Client: My target is a DUF4183 domain-containing protein from Bacillales.

Target sequence: MLSSPLLLAPTPPTSEIRIVPPRAVTIQEYYTESDGRKKIFTEKDGVAGYGEQKIVDPSEVSYTNLFINGVLQLRTHYEIQQGKLILNTVDAPLRGAPIILQMIKF

Starting minibinder: QDYSFDIIEVFFQKNMRPARFMLDIIKKGGGNDDNRKNFLQFADVIEEQLDSISAAASSNGNREILRLLEKFRQQVREFKIEFIKLRN

Backbone model:
Amino acid sequence: MLSSPLLLAPTPPTSEIRIVPPRAVTIQEYYTESDGRKKIFTEKDGVAGYGEQKIVDPSEVSYTNLFINGVLQLRTHYEIQQGKLILNTVDAPLRGAPIILQMIKF
Amino acid sequence: QDYSFDIIEVFFQKNMRPARFMLDIIKKGGGNDDNRKNFLQFADVIEEQLDSISAAASSNGNREILRLLEKFRQQVREFKIEFIKLRN
């Protein structure tokens, strides 16, 4: 990853936020809800009606954002393979936690 | 600095969908203190981003972008109203 688009991601509130939208961007999204046990999520775990229920090949993505219960995760805390999201956290997210993966290409 | 209408639209759409999903989980009874706190923090960050881009668009006199930003601001406002009703 040559750079992080931190200016585009939700971050803790600060007194100064610099927002520079990208010139062109394609966003695909995968939405799921934690069952309190899983750390590996597949396309079958995607919630219908939200996003595309697909997890694309990392080679097709410029960068990703992963939100667990609204908190942006460090890239070292998860892995992505085609059709699969793998969390490297110690514990699984609490049951009911929203899990949102954004796969961004520019 | 001029912003592309389409890029701004995509940028804020990527924030609205997560916010909608978080709120829907709270609505289904998944609302613990962390879920509710994190939703409000997320919504507040979106509003800060809207304020920043609105200030730039106002300086440039870009009325089309200002109308687009007001559409998204209204969506966040509606989400917050819905959130408050869930606490009743």
């Amino acid at each position: 990853m040559l750079s992080s688009p931190l200016l585009l991601a939700p971050t803790p509130p600060t007194s100064e936020i610099r927002i520079v939208p990208p010139r062109a961007v394609t966003i695909q999204e995968y939405y799921t809800e934690s069952d309190g046990r899983k750390k590996i999520f597949t396309e079958k775990d995607g919630v219908a009606g939200y996003g595309e229920q697909k997890i694309v090949d990392p080679s097709e993505v410029s960068y990703t954002n992963l939100f667990i219960n609204g908190v942006l995760q460090l890239r070292t805390h998860y892995e992505i393979q085609q059709g699969k999201l793998i969390l490297n956290t110690v514990d699984a997210p609490l049951r009911g936690a929203p899990i949102i993966l954004q796969m961004i290409k520019f | 600095q001029d912003y592309s209408f389409d890029i701004i639209e995509v940028f804020f759409q990527k924030n609205m969908r997560p916010a909608r999903f978080m709120l829907d989980i709270i609505k289904k009874g998944g609302g613990n203190d962390d879920n509710r706190k994190n939703f409000l923090q997320f919504a507040d960050v979106i509003e800060e981003q809207l304020d920043s881009i609105s200030a730039a668009a106002s300086s440039n006199g870009n009325r089309e972008i200002l109308r687009l930003l007001e559409k998204f601001r209204q969506q966040v406002r509606e989400f917050k109203i819905e959130f408050i009703k869930l606490r009743n």

Consultant: The structures and outcomes here are computed predictions, plausible but unverified by measurement.

Client: Is the binder variant with D6N and K80R a weaker or stronger partner for the target?

Consultant: Much stronger, the prediction says. Binder D6 has no stable contact, whereas N6, in helix 1, lies against target A24 and V25 and hydrogen-bonds to the V25 backbone as the binder shifts. Position 80, in helix 3, makes no lasting contact either way. N6 seems the likelier contributor, though neither change is isolated. Both enter the current lead.

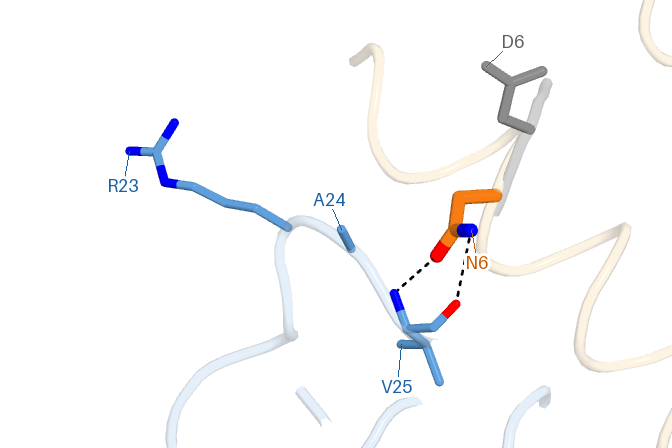
D6N near target R23, A24 and V25, with the old side chain gray, the new orange and target residues blue. Only one of the repeated predictions is pictured each time, with dashes for its possible hydrogen bonds; the text counts only contacts that most of the models share.

Client: Real talk, is I25Y bad news for binding?

Consultant: Yes, predicted binding suffers badly. Binder I25, in helix 1, fits against target E33 and P98. With tyrosine, no reliable binding arrangement emerges, perhaps because the ring is too bulky there.

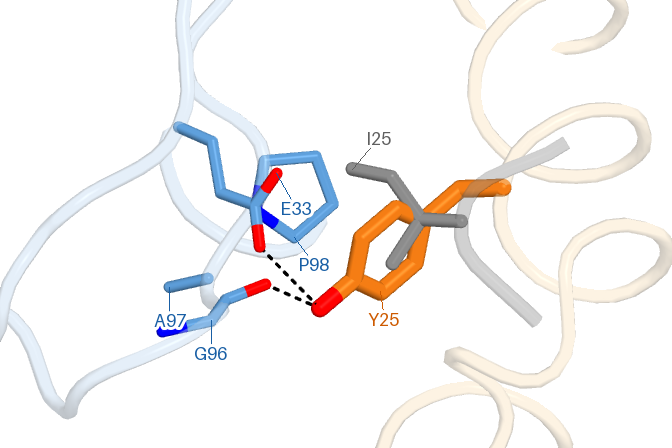
I25Y beside target E33, G96, A97 and P98.

Client: Describe how the variant with R17Q and F21M binds compared with the current lead.

Consultant: It is predicted to bind far more weakly. In helix 1, R17 forms a salt bridge with target E29, while F21 nestles among target Y31, T32, V47, Y50, P98 and I100. The variant cannot be placed with confidence. Losing either the charge or the aromatic ring could be responsible.

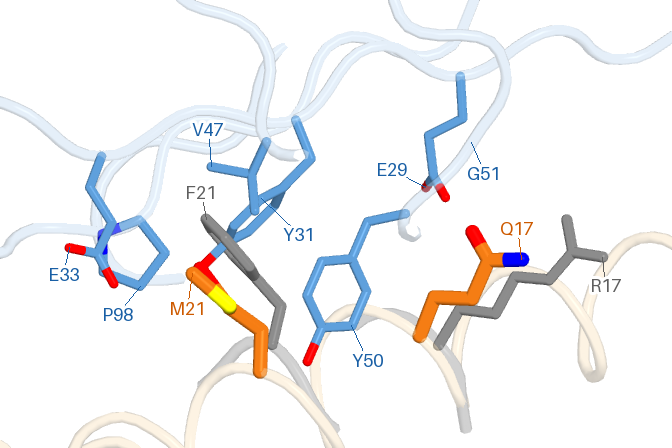
R17Q and F21M with target E29, Y31, Y50 and P98.

Client: Should I expect I25V with N38T to boost binding?

Consultant: No, expect a steep decline. The shorter V25 still touches target E33 but loses P98. In helix 2, T38 keeps the asparagine's hydrogen bond to the target's N69 backbone and adds contact with G70. The binder shifts, separating its N6 from target V25 and its M22 from target P98. Poorer coverage of that proline may matter, but either change could contribute.

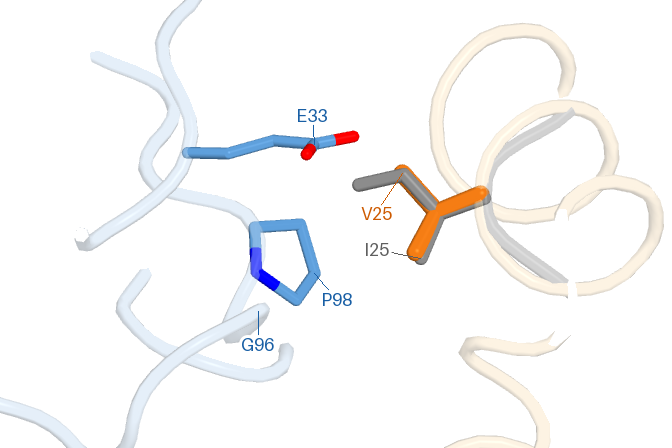
I25V near target E33, G96 and P98.

Client: Does Y3F with P18A disrupt the binder's association with the target?

Consultant: Yes, modelled association is severely disrupted. In helix 1 of the current lead, Y3 has no persistent contact, while P18 rests on target I100. The variant finds no dependable placement. Alanine may fit that surface less well or alter the helix's shape, though Y3F could share the blame.

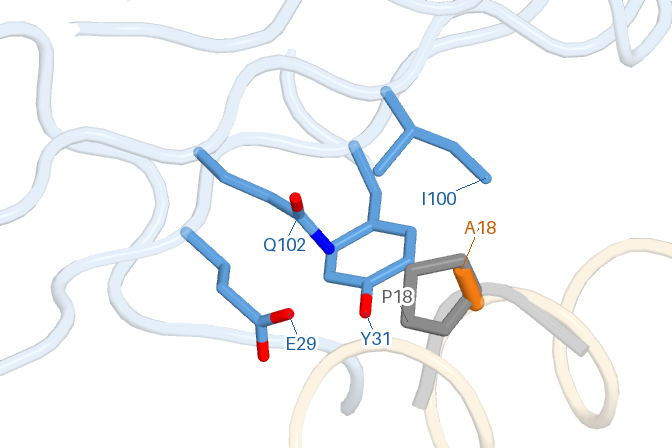
P18A near target E29, Y31, I100 and Q102.

Client: Before I put P18K with F42Y on the order sheet, does the pair hurt binding?

Consultant: Yes, predicted binding suffers greatly. Binder P18 meets target I100, and F42, in helix 2, meets target F67. The changes bring a charge and a hydroxyl to these nonpolar contacts, and either may explain why no convincing complex results.

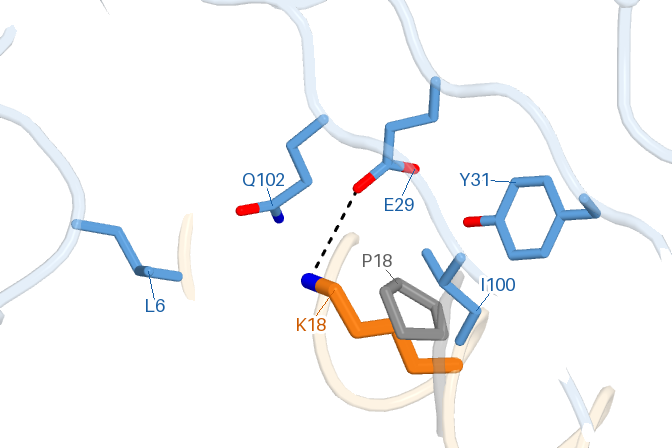
P18K near target E29, Y31, I100 and Q102.

Client: Is the I53V variant a weaker or stronger partner?

Consultant: Weaker, it appears from the prediction. Neither side chain at this helix 2 position consistently touches the target. Elsewhere, binder P18 gains contact with target F67, while binder N6 loses its packing and hydrogen bond with target V25. The effect seems indirect, and the contacts leave its cause unclear.

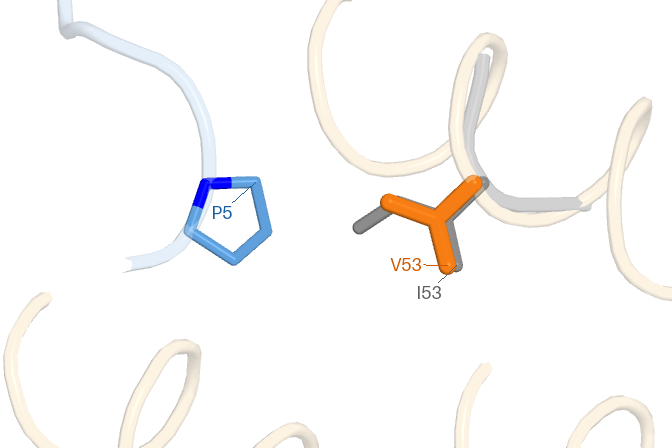
I53V with target P5, the old binder laid onto the new pose.

Client: Real talk, is F42H bad news?

Consultant: Yes, computed binding drops sharply. Binder F42 leans on target F67, and with histidine the binder has no trustworthy position. This change comes alone, suggesting that a smaller, more polar ring poorly replaces phenylalanine against that hydrophobic partner.

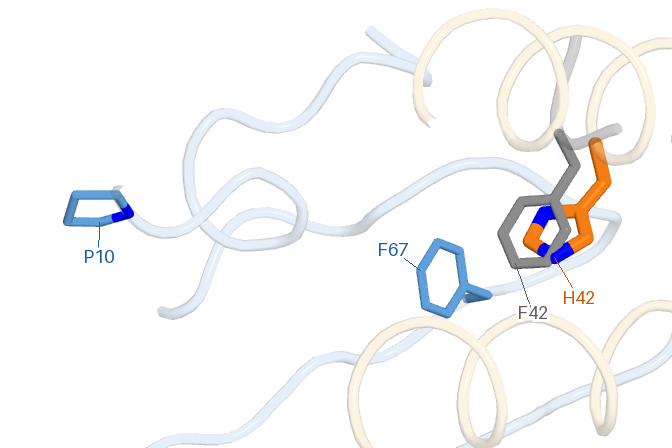
F42H with target P10 and F67.

Client: How does the variant with K14S and F21W bind compared with the current lead?

Consultant: Far more weakly, as modelled. K14, in helix 1, touches target Q102 and hydrogen-bonds to it through its own backbone. Serine shortens that side chain, while tryptophan may overfill F21's site among target Y31, Y50 and P98. The resulting complex is too uncertain to interpret, and the two effects cannot be separated.

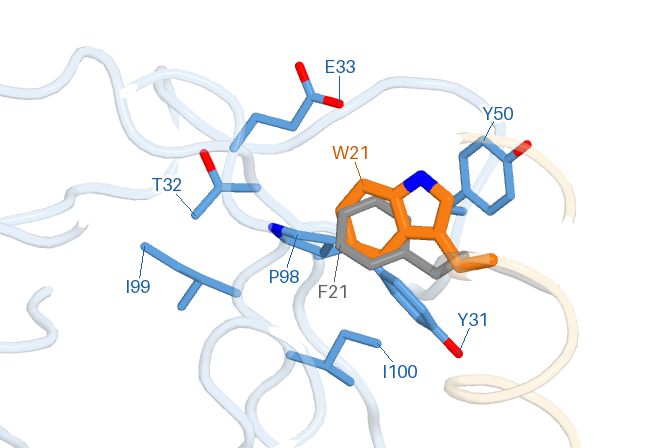
F21W among target Y31, Y50, P98 and I100.

Client: Should I expect F11W to boost binding?

Consultant: No, expect a large decline. F11, in helix 1, has no stable contact in the current lead. W11 reaches target P12 and P13 and hydrogen-bonds to the T11 backbone, while binder K14 also bonds to target T11. These gains don't explain the decline, although the binder's accompanying shift may be unfavorable.

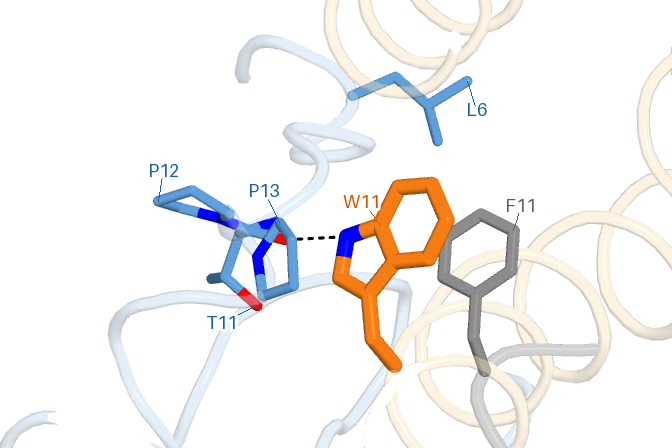
F11W with target L6, T11, P12 and P13.

Client: Does D24I disrupt association?

Consultant: Yes, predicted association is badly disrupted. D24, in helix 1, sits against target Y50 and hydrogen-bonds to it. Isoleucine's side chain cannot make that bond, a plausible reason why the variant lacks a clear binding mode.

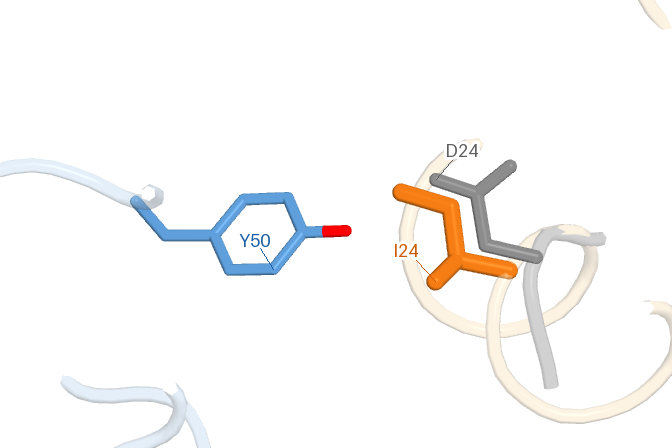
D24I beside target Y50.

Client: Before I order K14M, tell me: does it hurt binding?

Consultant: No, it is predicted to help greatly. M14 keeps the lysine's packing and backbone hydrogen bond with target Q102 and adds target I27 and I104. An uncharged, flexible side chain probably suits those isoleucines better. Binder N35 also gains a hydrogen bond to the target's G96 backbone, and binder F42 reaches target G70, although binder N6 and V10 let go of target V25. K14M joins the current lead.

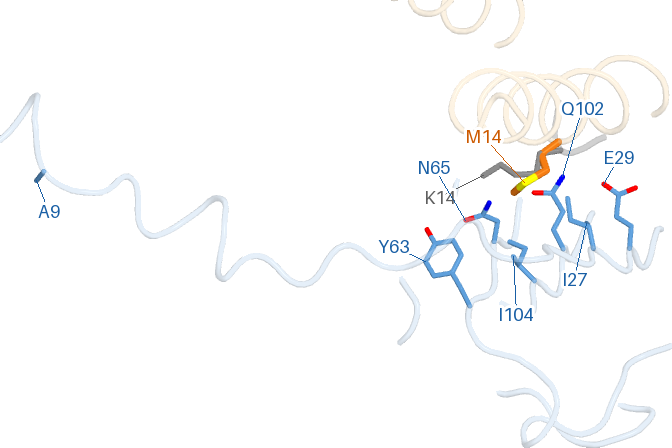
K14M among target I27, Q102 and I104.

Client: Is the N35Q variant a weaker or stronger partner?

Consultant: Weaker, by the prediction. N35, in helix 2, hydrogen-bonds to both target N69 and the G96 backbone. Q35 keeps only the latter bond, so its extra length may misalign the amide for N69.

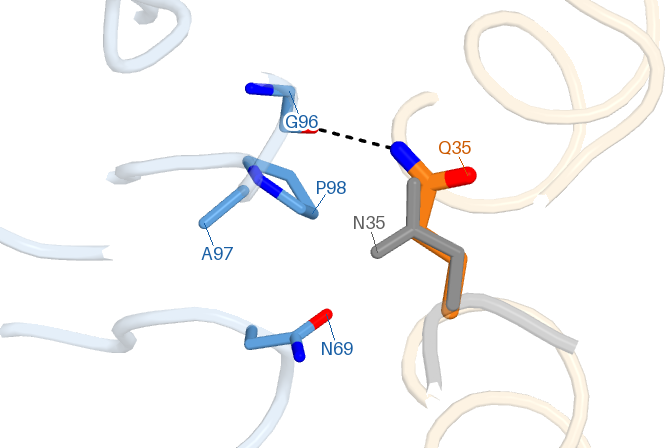
N35Q near target N69, G96, A97 and P98.

Client: Real talk, is Y3F together with N35Q bad news?

Consultant: Yes, expected binding suffers heavily. Q35 again lacks the bond to target N69. Binder Y3 only grazes target P22 and R23, whereas F3 settles against target P21 and P22, and binder V10 regains target V25. Yet this fares worse than N35Q alone, suggesting that Y3F carries a cost these contacts don't explain.

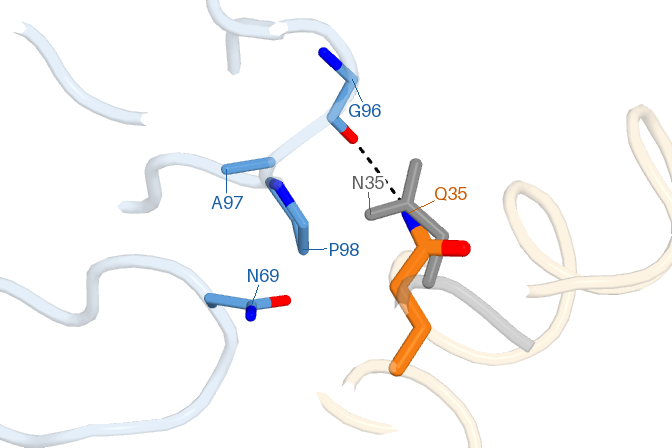
N35Q in the paired variant, with target N69 and G96.

Client: Describe how the variant with F21V and D34L compares with the current lead.

Consultant: It is expected to bind much more weakly. Valine probably cannot fill F21's broad site around target Y31, Y50 and I100. D34, in helix 2, merely brushes target N69 and L94. That makes F21V the likelier cause, but it isn't isolated, and the variant's placement is unreliable.

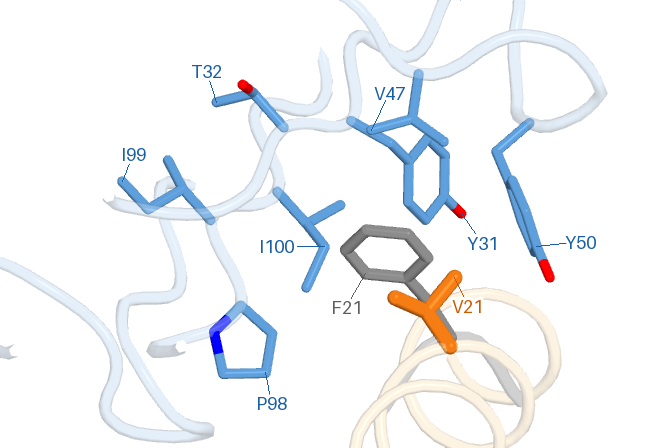
F21V among target Y31, Y50, P98 and I100, with the variant laid onto the earlier design's pose.

Client: Should I expect P18L with M22L to boost binding?

Consultant: No, expect a major decline. In helix 1, P18 contacts target I100, and M22 lies across target G70 and P98. The leucines yield no credible complex. Both are hydrophobic, so shape seems to matter at one or both positions.

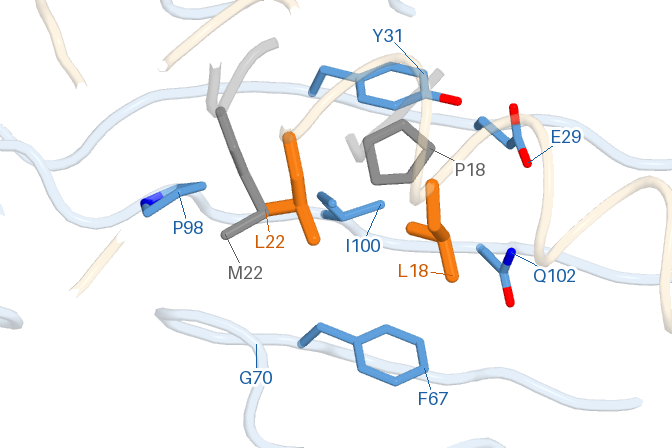
P18L and M22L with target F67, G70, P98 and I100.

Client: Does V10E with I65V disrupt association?

Consultant: No, predicted association improves. In helix 1, V10 only skims target V25 and I27, whereas E10 rests against I27, perhaps using its longer carbon chain while its charge stays exposed to water. Position 65, in helix 3, has no lasting contact before or after. Neither change can take sole credit, and both are kept.

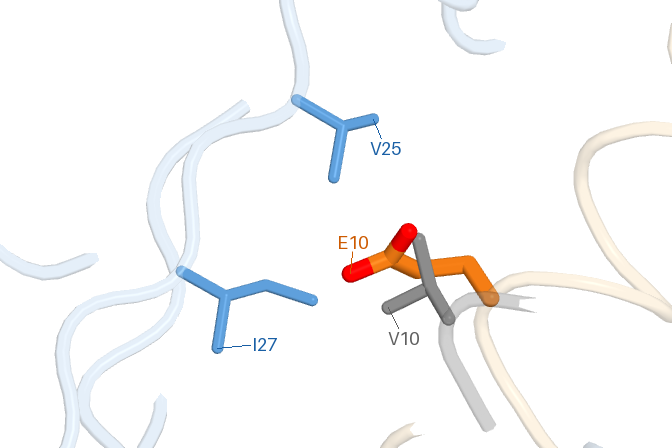
V10E beside target V25 and I27.

Client: Which design comes out best overall?

Consultant: The one carrying D6N, V10E, K14M, I65V and K80R, predicted to bind far better than the start: QDYSFNIIEEFFQMNMRPARFMLDIIKKGGGNDDNRKNFLQFADVIEEQLDSISAAASSNGNREVLRLLEKFRQQVREFRIEFIKLRN

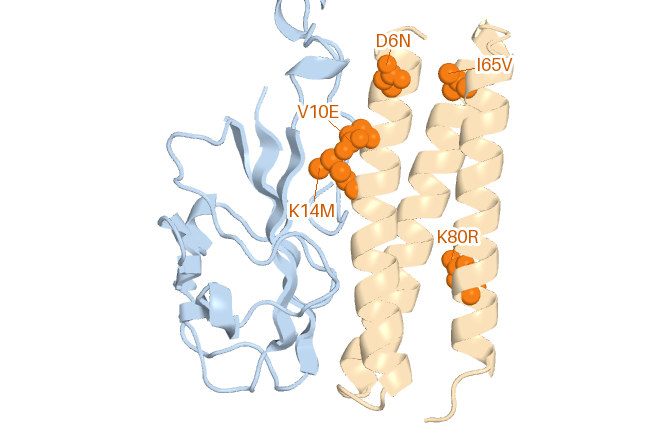
The final complex, target pale blue and binder pale orange, with side chains that differ from the start as orange spheres.

Client: What does this target want from a binder?

Consultant: The predictions favor closely fitted nonpolar side chains along helix 1: F21 among target Y31, Y50, P98 and I100, P18 on target I100, and M22 and I25 over target P98. Methionine at binder position 14, reaching target I27 and I104, is the clearest single gain. Helix 2 contributes F42 against target F67.

Around these, they favor well-placed polar groups: binder R17 paired with target E29, binder D24 with target Y50, and binder N35 and N38 with target N69. Binder Y3, N6, E10 and F11 extend the interface over target L6 to L8, P21, P22 and I27.

They disfavor tyrosine at binder position 25, tryptophan at 11, histidine at 42, isoleucine at 24 and a longer amide at 35. Every variant replacing P18 or F21 also fares poorly, though always alongside another change. Extra contacts alone do not ensure better predicted binding.